# Designing a nanobody against an RQC P-site tRNA stabilizing factor

The target is the RQC P-site tRNA stabilizing factor of a Clostridiales bacterium, possibly a single domain of it.

Target sequence: MRIDKFLKVSRIIKRRTIANEAADNGRISVNGKVVKPSYDIKINDIVEIKFGDQTSKFKITAIPTKQSVRTDEVAEMID

The site takes in a loop from Arg11 to Lys14, a largely strand region from Glu48 to Phe58, and a stretch from Thr71 to Asp79. The binder is a nanobody of 113 residues.

Starting sequence: DVQLVESGGGLVQPGGSLRLSCAASESSIEDDPMAWYRQGPGEQRELVAVIYSEEAALYADSVKGRFTISRDNAKNMVYLLMSNLRPEDTAVYYCNRLRGGPWGQGTQVTVSS

Structure prediction before any mutation:
Amino acid sequence: MRIDKFLKVSRIIKRRTIANEAADNGRISVNGKVVKPSYDIKINDIVEIKFGDQTSKFKITAIPTKQSVRTDEVAEMID
Amino acid sequence: DVQLVESGGGLVQPGGSLRLSCAASESSIEDDPMAWYRQGPGEQRELVAVIYSEEAALYADSVKGRFTISRDNAKNMVYLLMSNLRPEDTAVYYCNRLRGGPWGQGTQVTVSS
């Protein structure tokens, strides 16, 4: 699953176009590396998202199997 | 810029419950991920819960299953429902946008027998 789709399906980012733009602007890192919107997620990936001057850090714990899921079904907070 | 006012804190016994409120003014928070932080005596401010949308929240391990973050975008409000409170939850609680901004004064929560 692409990371821009994951962010939308997990409801972390409401619209897929916003998730795509965030990745294209270098605001999304996985395992310490900035990724493109097309990055294929893996279970246990550590994701960081810049929201302005703050970051949100979480671990991917499952790959979504539905078009929309609860965030806590597929991610857990780190820090 | 946004102005944030926290309220609902107080003194409560272990096992008790409180509901914190965060009133936003001067700007809408509708499209902003929001968070609750807390700062205990002599400690650094720590992230407690994040809400990305009305149905999308994550919690620190220390509060999972006990705390619930929620938001009401129509009222420009964020809430933290705290249940089964413990002495270690004693702190000043702050809300903020996840992208940052000015801090409010916070609201004191004290859990003591």

All structures and outcomes here are computed, and no experiment has confirmed them. Residues are numbered sequentially along each chain, without an antibody numbering scheme. Each trial alters the baseline, the best design so far, and is compared with it.

## The CDR loops around target Phe51 and Arg11

Problem 1. The binder's Pro33 (CDR1) rests on target Phe51. Its Tyr52 (CDR2) contacts target Ile12, Phe51 and Ser56, hydrogen bonding to the serine. What follows from Pro33 to Thr with Tyr52 to Phe?

Solution. The variant ranks far worse, and its placement on the target is uncertain. Losing the proline's rigidity or the tyrosine's hydroxyl could be responsible.

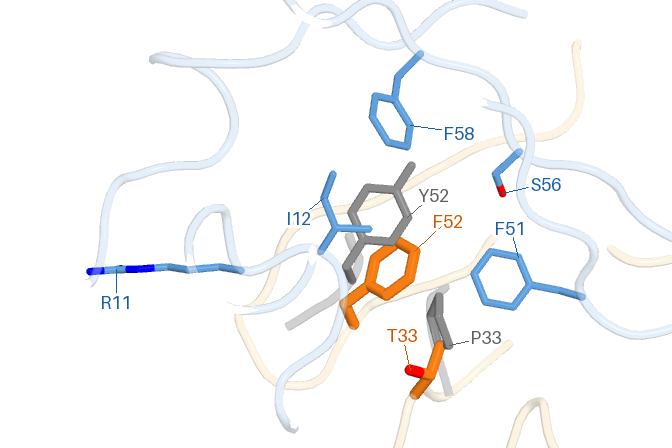
Pro33 to Thr and Tyr52 to Phe near target Ile12, Phe51 and Ser56, with old side chains gray, new ones orange and target residues blue. Only one of the repeated predictions is pictured each time, with dashes for its possible hydrogen bonds; the text counts only contacts that most of the models share.

Problem 2. Binder Glu55 (CDR2) forms a salt bridge with target Arg11. How does Glu55 to Tyr fare?

Solution. By the model, it is far less likely to bind, and no reliable pose emerges. A neutral ring cannot form the salt bridge, which probably explains the loss.

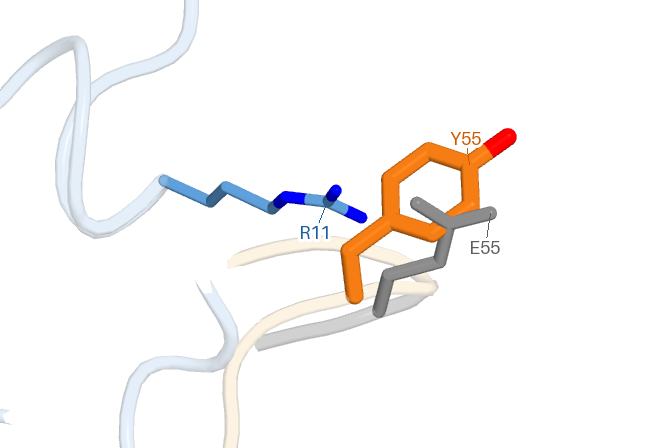
Glu55 to Tyr beside target Arg11, overlaid on the baseline pose.

Problem 3. Binder Leu58 (CDR2) lies against target Phe58, Thr71, Ala75, Glu76 and Met77, while binder Tyr52 bonds to target Ser56. What about Tyr52 to Met with Leu58 to Tyr?

Solution. The pair underperforms badly in silico, leaving the complex poorly defined. Methionine lacks the ring and hydroxyl, and tyrosine may crowd the leucine's space; either could matter.

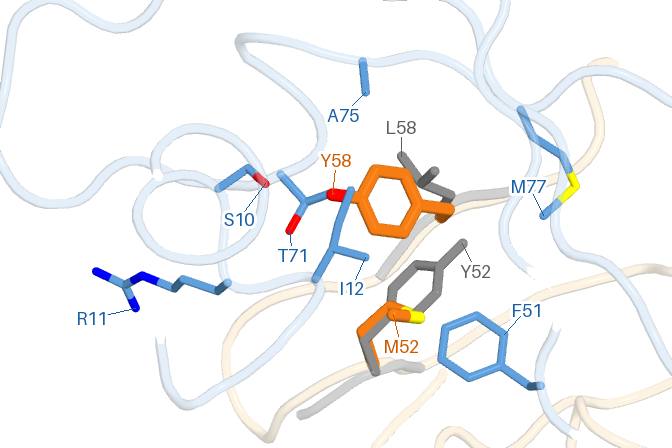
Tyr52 to Met and Leu58 to Tyr, overlaid on the baseline pose near target Ile12, Phe51 and Met77.

Problem 4. Binder Arg99 (CDR3) leans on target Phe51 and makes a backbone-to-backbone hydrogen bond with target Asp53. What does Arg99 to Asn do?

Solution. It ranks about the same, and the baseline stays. Asn99 only brushes target Asp53, Gln54 and Thr55, so the arginine's contacts seem to add little in this design.

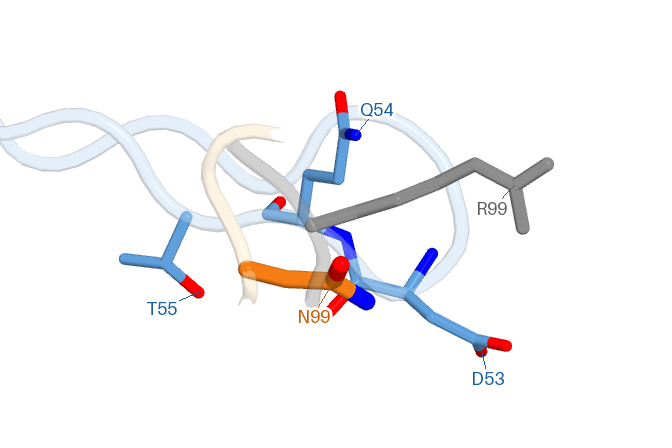
Arg99 to Asn near target Asp53, Gln54 and Thr55, with the old binder overlaid on the new pose.

## CDR2 and the surface beneath it

Problem 5. Binder Tyr52 sits among target Ile12, Phe51 and Ser56, with a hydrogen bond to the serine. What is the effect of Tyr52 to Phe alone?

Solution. This is a poorer predicted binder, with no dependable pose. Only the hydroxyl is gone, suggesting that its hydrogen bond matters. The drop is smaller than in trial 1, so Thr33 probably added to that loss.

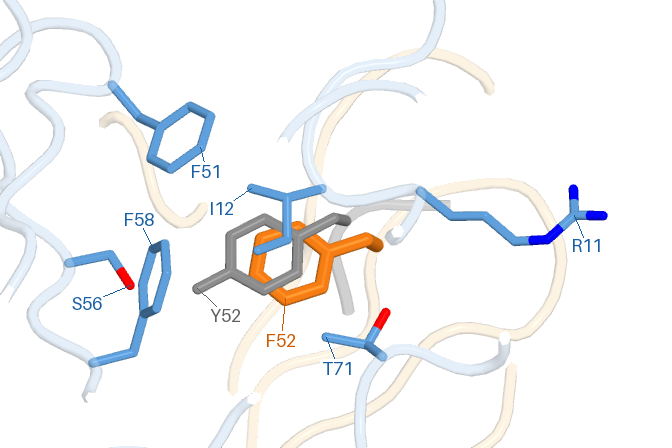
Tyr52 to Phe among target Ile12, Phe51 and Ser56.

Problem 6. Binder Ala56 (CDR2) nestles against target Arg11. How does Ala56 to Asp compare?

Solution. The change is computed to be strongly unfavorable, and the binder's position becomes unclear. Despite the nearby positive charge, this spot may be too tight for a carboxylate that must shed its water.

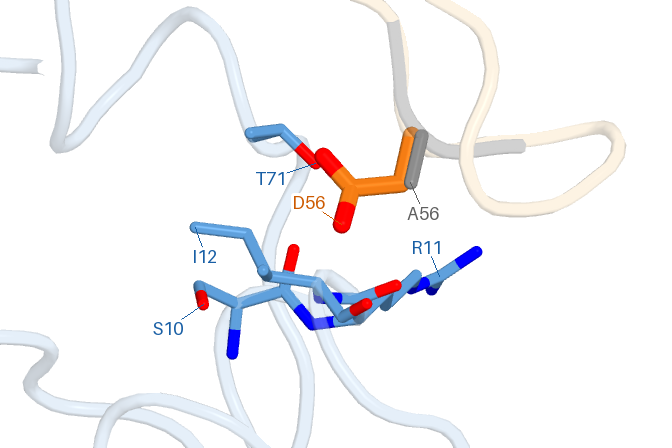
Ala56 to Asp, overlaid on the baseline pose beside target Arg11 and Ile12.

Problem 7. Binder Leu58 covers the target patch around Ala75 and Met77, and its CDR2 neighbor Tyr59 grazes that methionine. What comes of Leu58 to Ser with Tyr59 to Met?

Solution. The design ranks much worse and finds no convincing pose. Small, polar serine probably leaves the patch uncovered, though Met59 may share the blame.

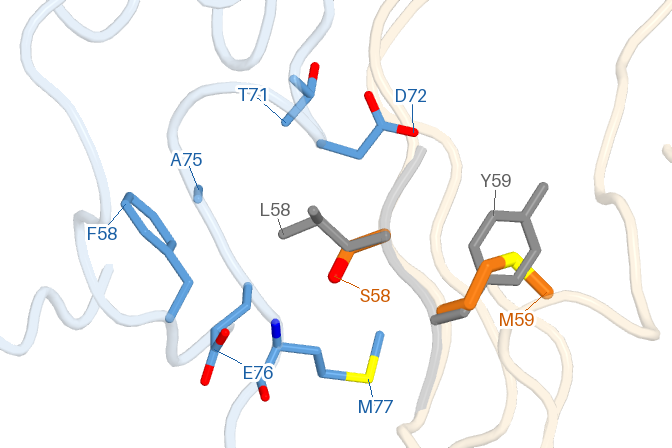
Leu58 to Ser and Tyr59 to Met, overlaid on the baseline pose near target Thr71, Ala75 and Met77.

Problem 8. Binder Val50 (CDR2) touches target Met77. What happens with Val50 to Asp?

Solution. Binding becomes much less likely, by the model, and no trustworthy arrangement appears. Burying a charge against a nonpolar methionine is the likely cost.

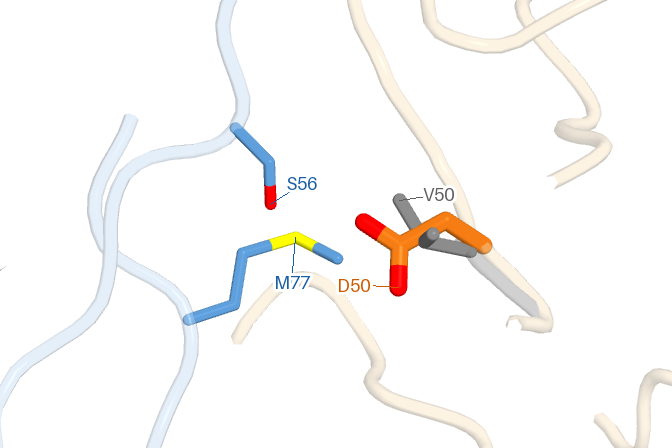
Val50 to Asp, overlaid on the baseline pose near target Ser56 and Met77.

## The target's strands and their surroundings

Problem 9. Binder Pro33 and Leu98 (CDR3) both contact target Phe51. What results from Pro33 to Trp with Leu98 to Pro?

Solution. The pair outperforms the baseline in silico and replaces it. Trp33 spreads over target Ile49, Phe51, Gln54 and Ser56, with a backbone hydrogen bond to Gln54. Pro98 meets target Gln54 and bonds backbone to backbone with target Thr55.

Elsewhere, binder Leu47 reaches target Asp79 and binder Arg97 reaches target Gln54, while binder Tyr52 and Arg99 leave target Phe51. The broad indole may fill the surface better and proline may steady CDR3, but their contributions are not separated.

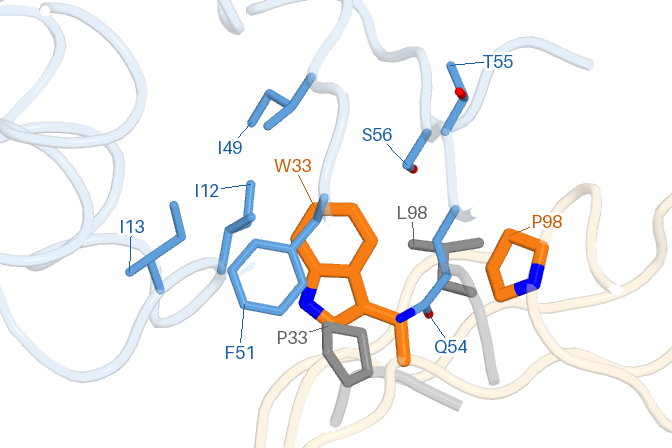
Pro33 to Trp and Leu98 to Pro near target Ile49, Phe51, Gln54 and Thr55.

Problem 10. Binder Ala57 (CDR2) skims target Thr71 and Asp72, and binder Pro98 lies along target Gln54 and Thr55. How do Ala57 to Ser and Pro98 to Tyr perform together?

Solution. They give a much poorer predicted binder with an unresolved pose. Tyrosine may disturb the backbone pairing, although an effect of the serine cannot be excluded.

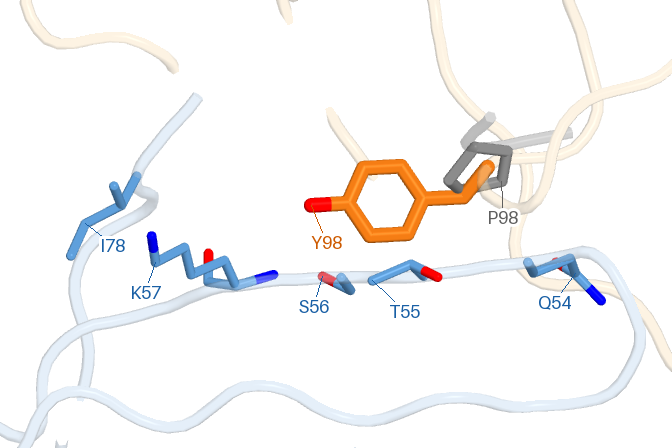
Pro98 to Tyr, overlaid on the baseline pose beside target Gln54, Thr55 and Ser56.

Problem 11. Binder Leu58 now contacts target Thr71, Asp72, Ala75 and Met77. What does Leu58 to Asp bring?

Solution. It ranks far worse, without a credible pose. Aspartate probably sacrifices nonpolar contact while bringing negative charge near target Asp72 and Glu76.

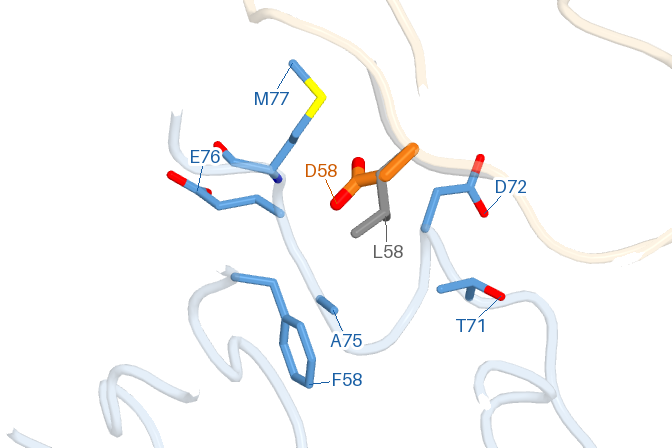
Leu58 to Asp, overlaid on the baseline pose near target Asp72, Ala75, Glu76 and Met77.

Problem 12. Binder Ser53 (CDR2) lightly touches target Arg11 and Lys14, and binder Arg99 now rests on target Thr55. What about Ser53 to Thr with Arg99 to Gly?

Solution. The combination is computed to be highly unfavorable, and its docking is uncertain. Glycine could loosen CDR3, but this trial cannot assign the loss to either change.

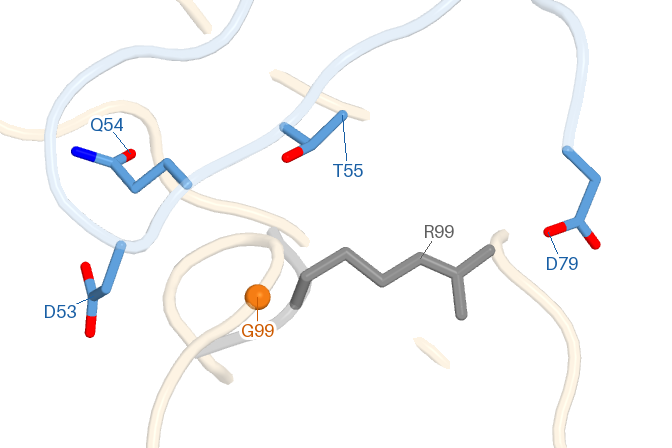
Arg99 to Gly, overlaid on the baseline pose near target Asp53, Thr55 and Asp79.

Problem 13. Binder Trp33 spans target Ile49, Phe51, Gln54 and Ser56. Where does Trp33 to Ile leave the design?

Solution. It underperforms in silico. Ile33 keeps the contact with target Phe51 and the backbone bond to target Gln54, but loses the other packing. Hydrophobic character alone seems insufficient without the indole's reach.

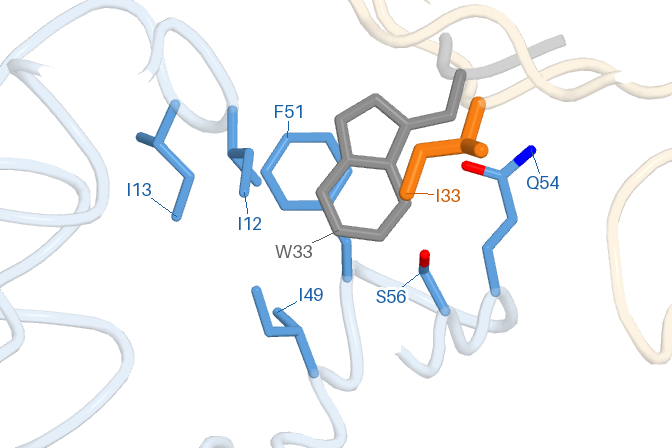
Trp33 to Ile against target Ile49, Phe51, Gln54 and Ser56.

## CDR2 and the target's Arg11 loop

Problem 14. Binder Tyr52 contacts target Ile12 and hydrogen bonds to target Ser56, while binder Arg99 touches target Thr55. What follows from Tyr52 to Pro with Arg99 to Gly?

Solution. By the model, this variant is far less likely to bind, and it has no settled pose. Proline removes the ring and hydroxyl and may distort CDR2; the glycine could also contribute.

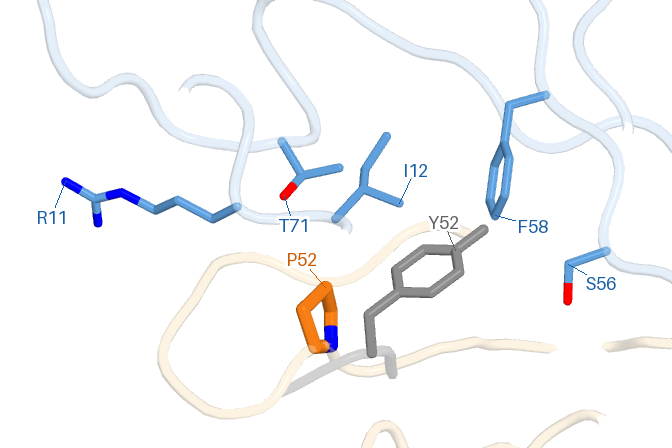
Tyr52 to Pro near target Arg11, Ile12 and Ser56.

Problem 15. With binder Tyr52 lying against target Ile12 and Ser56, how does Tyr52 to Arg fare?

Solution. The ranking is much worse and the pose unreliable. Arginine can donate hydrogen bonds, but its flexible, charged side chain probably suits this partly nonpolar spot near target Arg11 poorly.

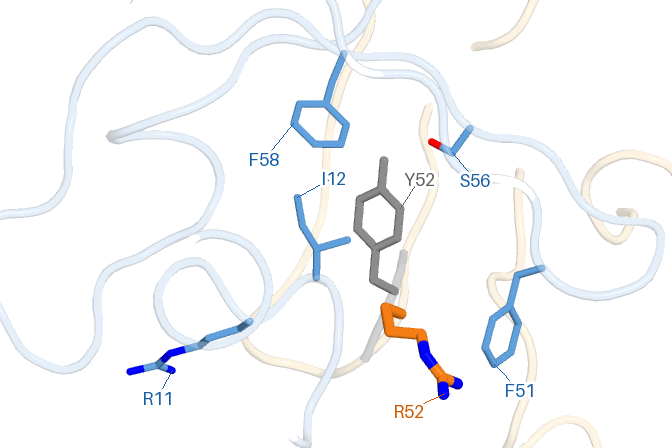
Tyr52 to Arg, overlaid on the baseline pose near target Arg11, Ile12 and Ser56.

Problem 16. Binder Glu55 still pairs with target Arg11. What is the effect of Glu55 to Asp?

Solution. The result is a far better predicted binder and becomes the baseline. Asp55 keeps the salt bridge, and binder Arg99 gains a hydrogen bond to the backbone of target Asp79. A shorter side chain may hold the charge pair more firmly, but the contacts do not fully explain so large a gain.

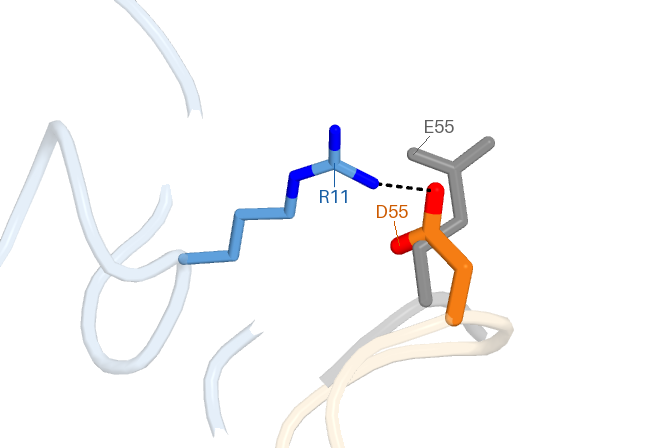
Glu55 to Asp beside target Arg11.

Problem 17. Binder Ser53 makes only glancing contact with target Arg11. What does Ser53 to Thr do alone?

Solution. It ranks better and is carried forward. Thr53 hydrogen bonds to the backbone of target Arg11 and fits against target Ile13 and Lys14, while binder Trp33 gains packing on target Ile12. The added methyl probably fills space and orients the hydroxyl. This points to Gly99 as the trouble in trial 12, although the baseline differed.

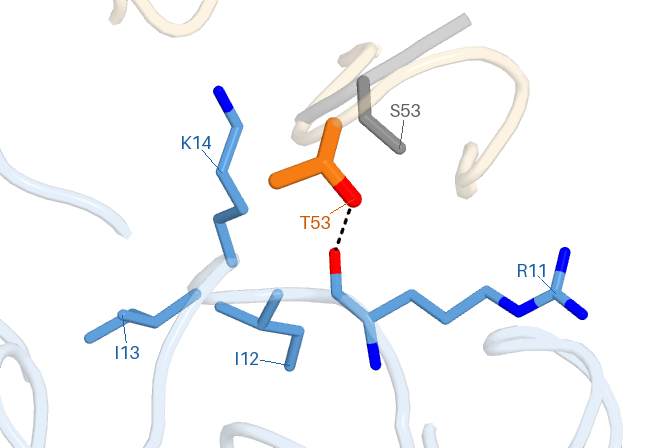
Ser53 to Thr along target Arg11, Ile12, Ile13 and Lys14.

Problem 18. Binder Trp33 now links target Ile12 to the strands around target Phe51, and binder Thr53 lies along target Arg11, Ile13 and Lys14. What comes of Trp33 to Ile with Thr53 to Asn?

Solution. The pair is computed to be unfavorable, so the baseline stands. Ile33 retains only target Phe51 and the backbone bond to target Gln54. Asn53 bonds to the backbone of target Arg11 and Ile12 and touches Lys14, but misses Ile13.

The binder also loses Asp55's salt bridge, Pro98's backbone bond and Tyr52's contact with target Thr71. Given trial 13, isoleucine likely contributes; asparagine's own effect is unknown.

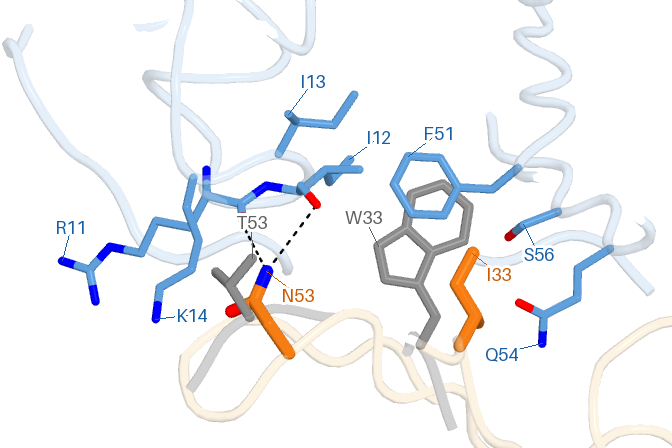
Trp33 to Ile and Thr53 to Asn near target Arg11, Ile12, Lys14 and Phe51.

## The interface as a whole

The best design comes from trial 17 and carries Pro33 to Trp, Ser53 to Thr, Glu55 to Asp and Leu98 to Pro. It ranks far better than the start, and its interface is predicted with confidence.

Final sequence: DVQLVESGGGLVQPGGSLRLSCAASESSIEDDWMAWYRQGPGEQRELVAVIYTEDAALYADSVKGRFTISRDNAKNMVYLLMSNLRPEDTAVYYCNRPRGGPWGQGTQVTVSS

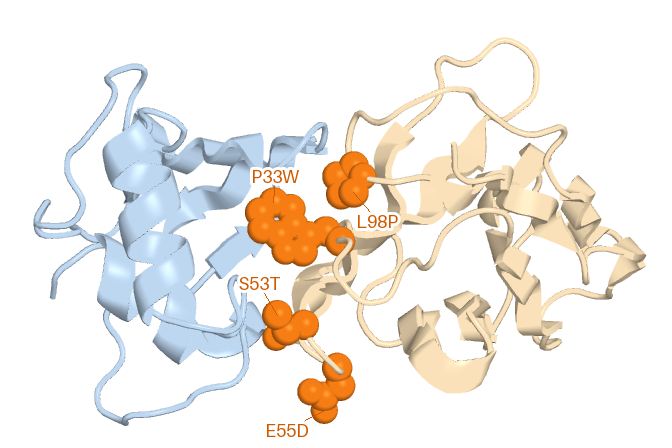
The final complex, with the target pale blue, the binder pale orange and the changed side chains as orange spheres.

Along the target's Arg11 loop, the predictions favor a short acid at binder position 55, threonine at 53 and the small alanine at 56. Between that loop and the strands, they favor a broad tryptophan at binder position 33 and tyrosine at 52, whose hydroxyl bonds to target Ser56.

Around target Met77, they favor nonpolar side chains, namely the binder's Val50 and Leu58, joined by the untested framework residue Leu47. In CDR3, binder Pro98 pairs with the backbone of target Thr55, though its benefit is never isolated. Binder Arg97 and Arg99 end with salt bridges to target Asp53 and Glu48, respectively.

The predictions argue against aspartate at binder positions 50, 56 and 58, losing the charge at 55, shrinking Trp33 or replacing Tyr52. Glycine at 99 is also suspect, though it appears only alongside other changes.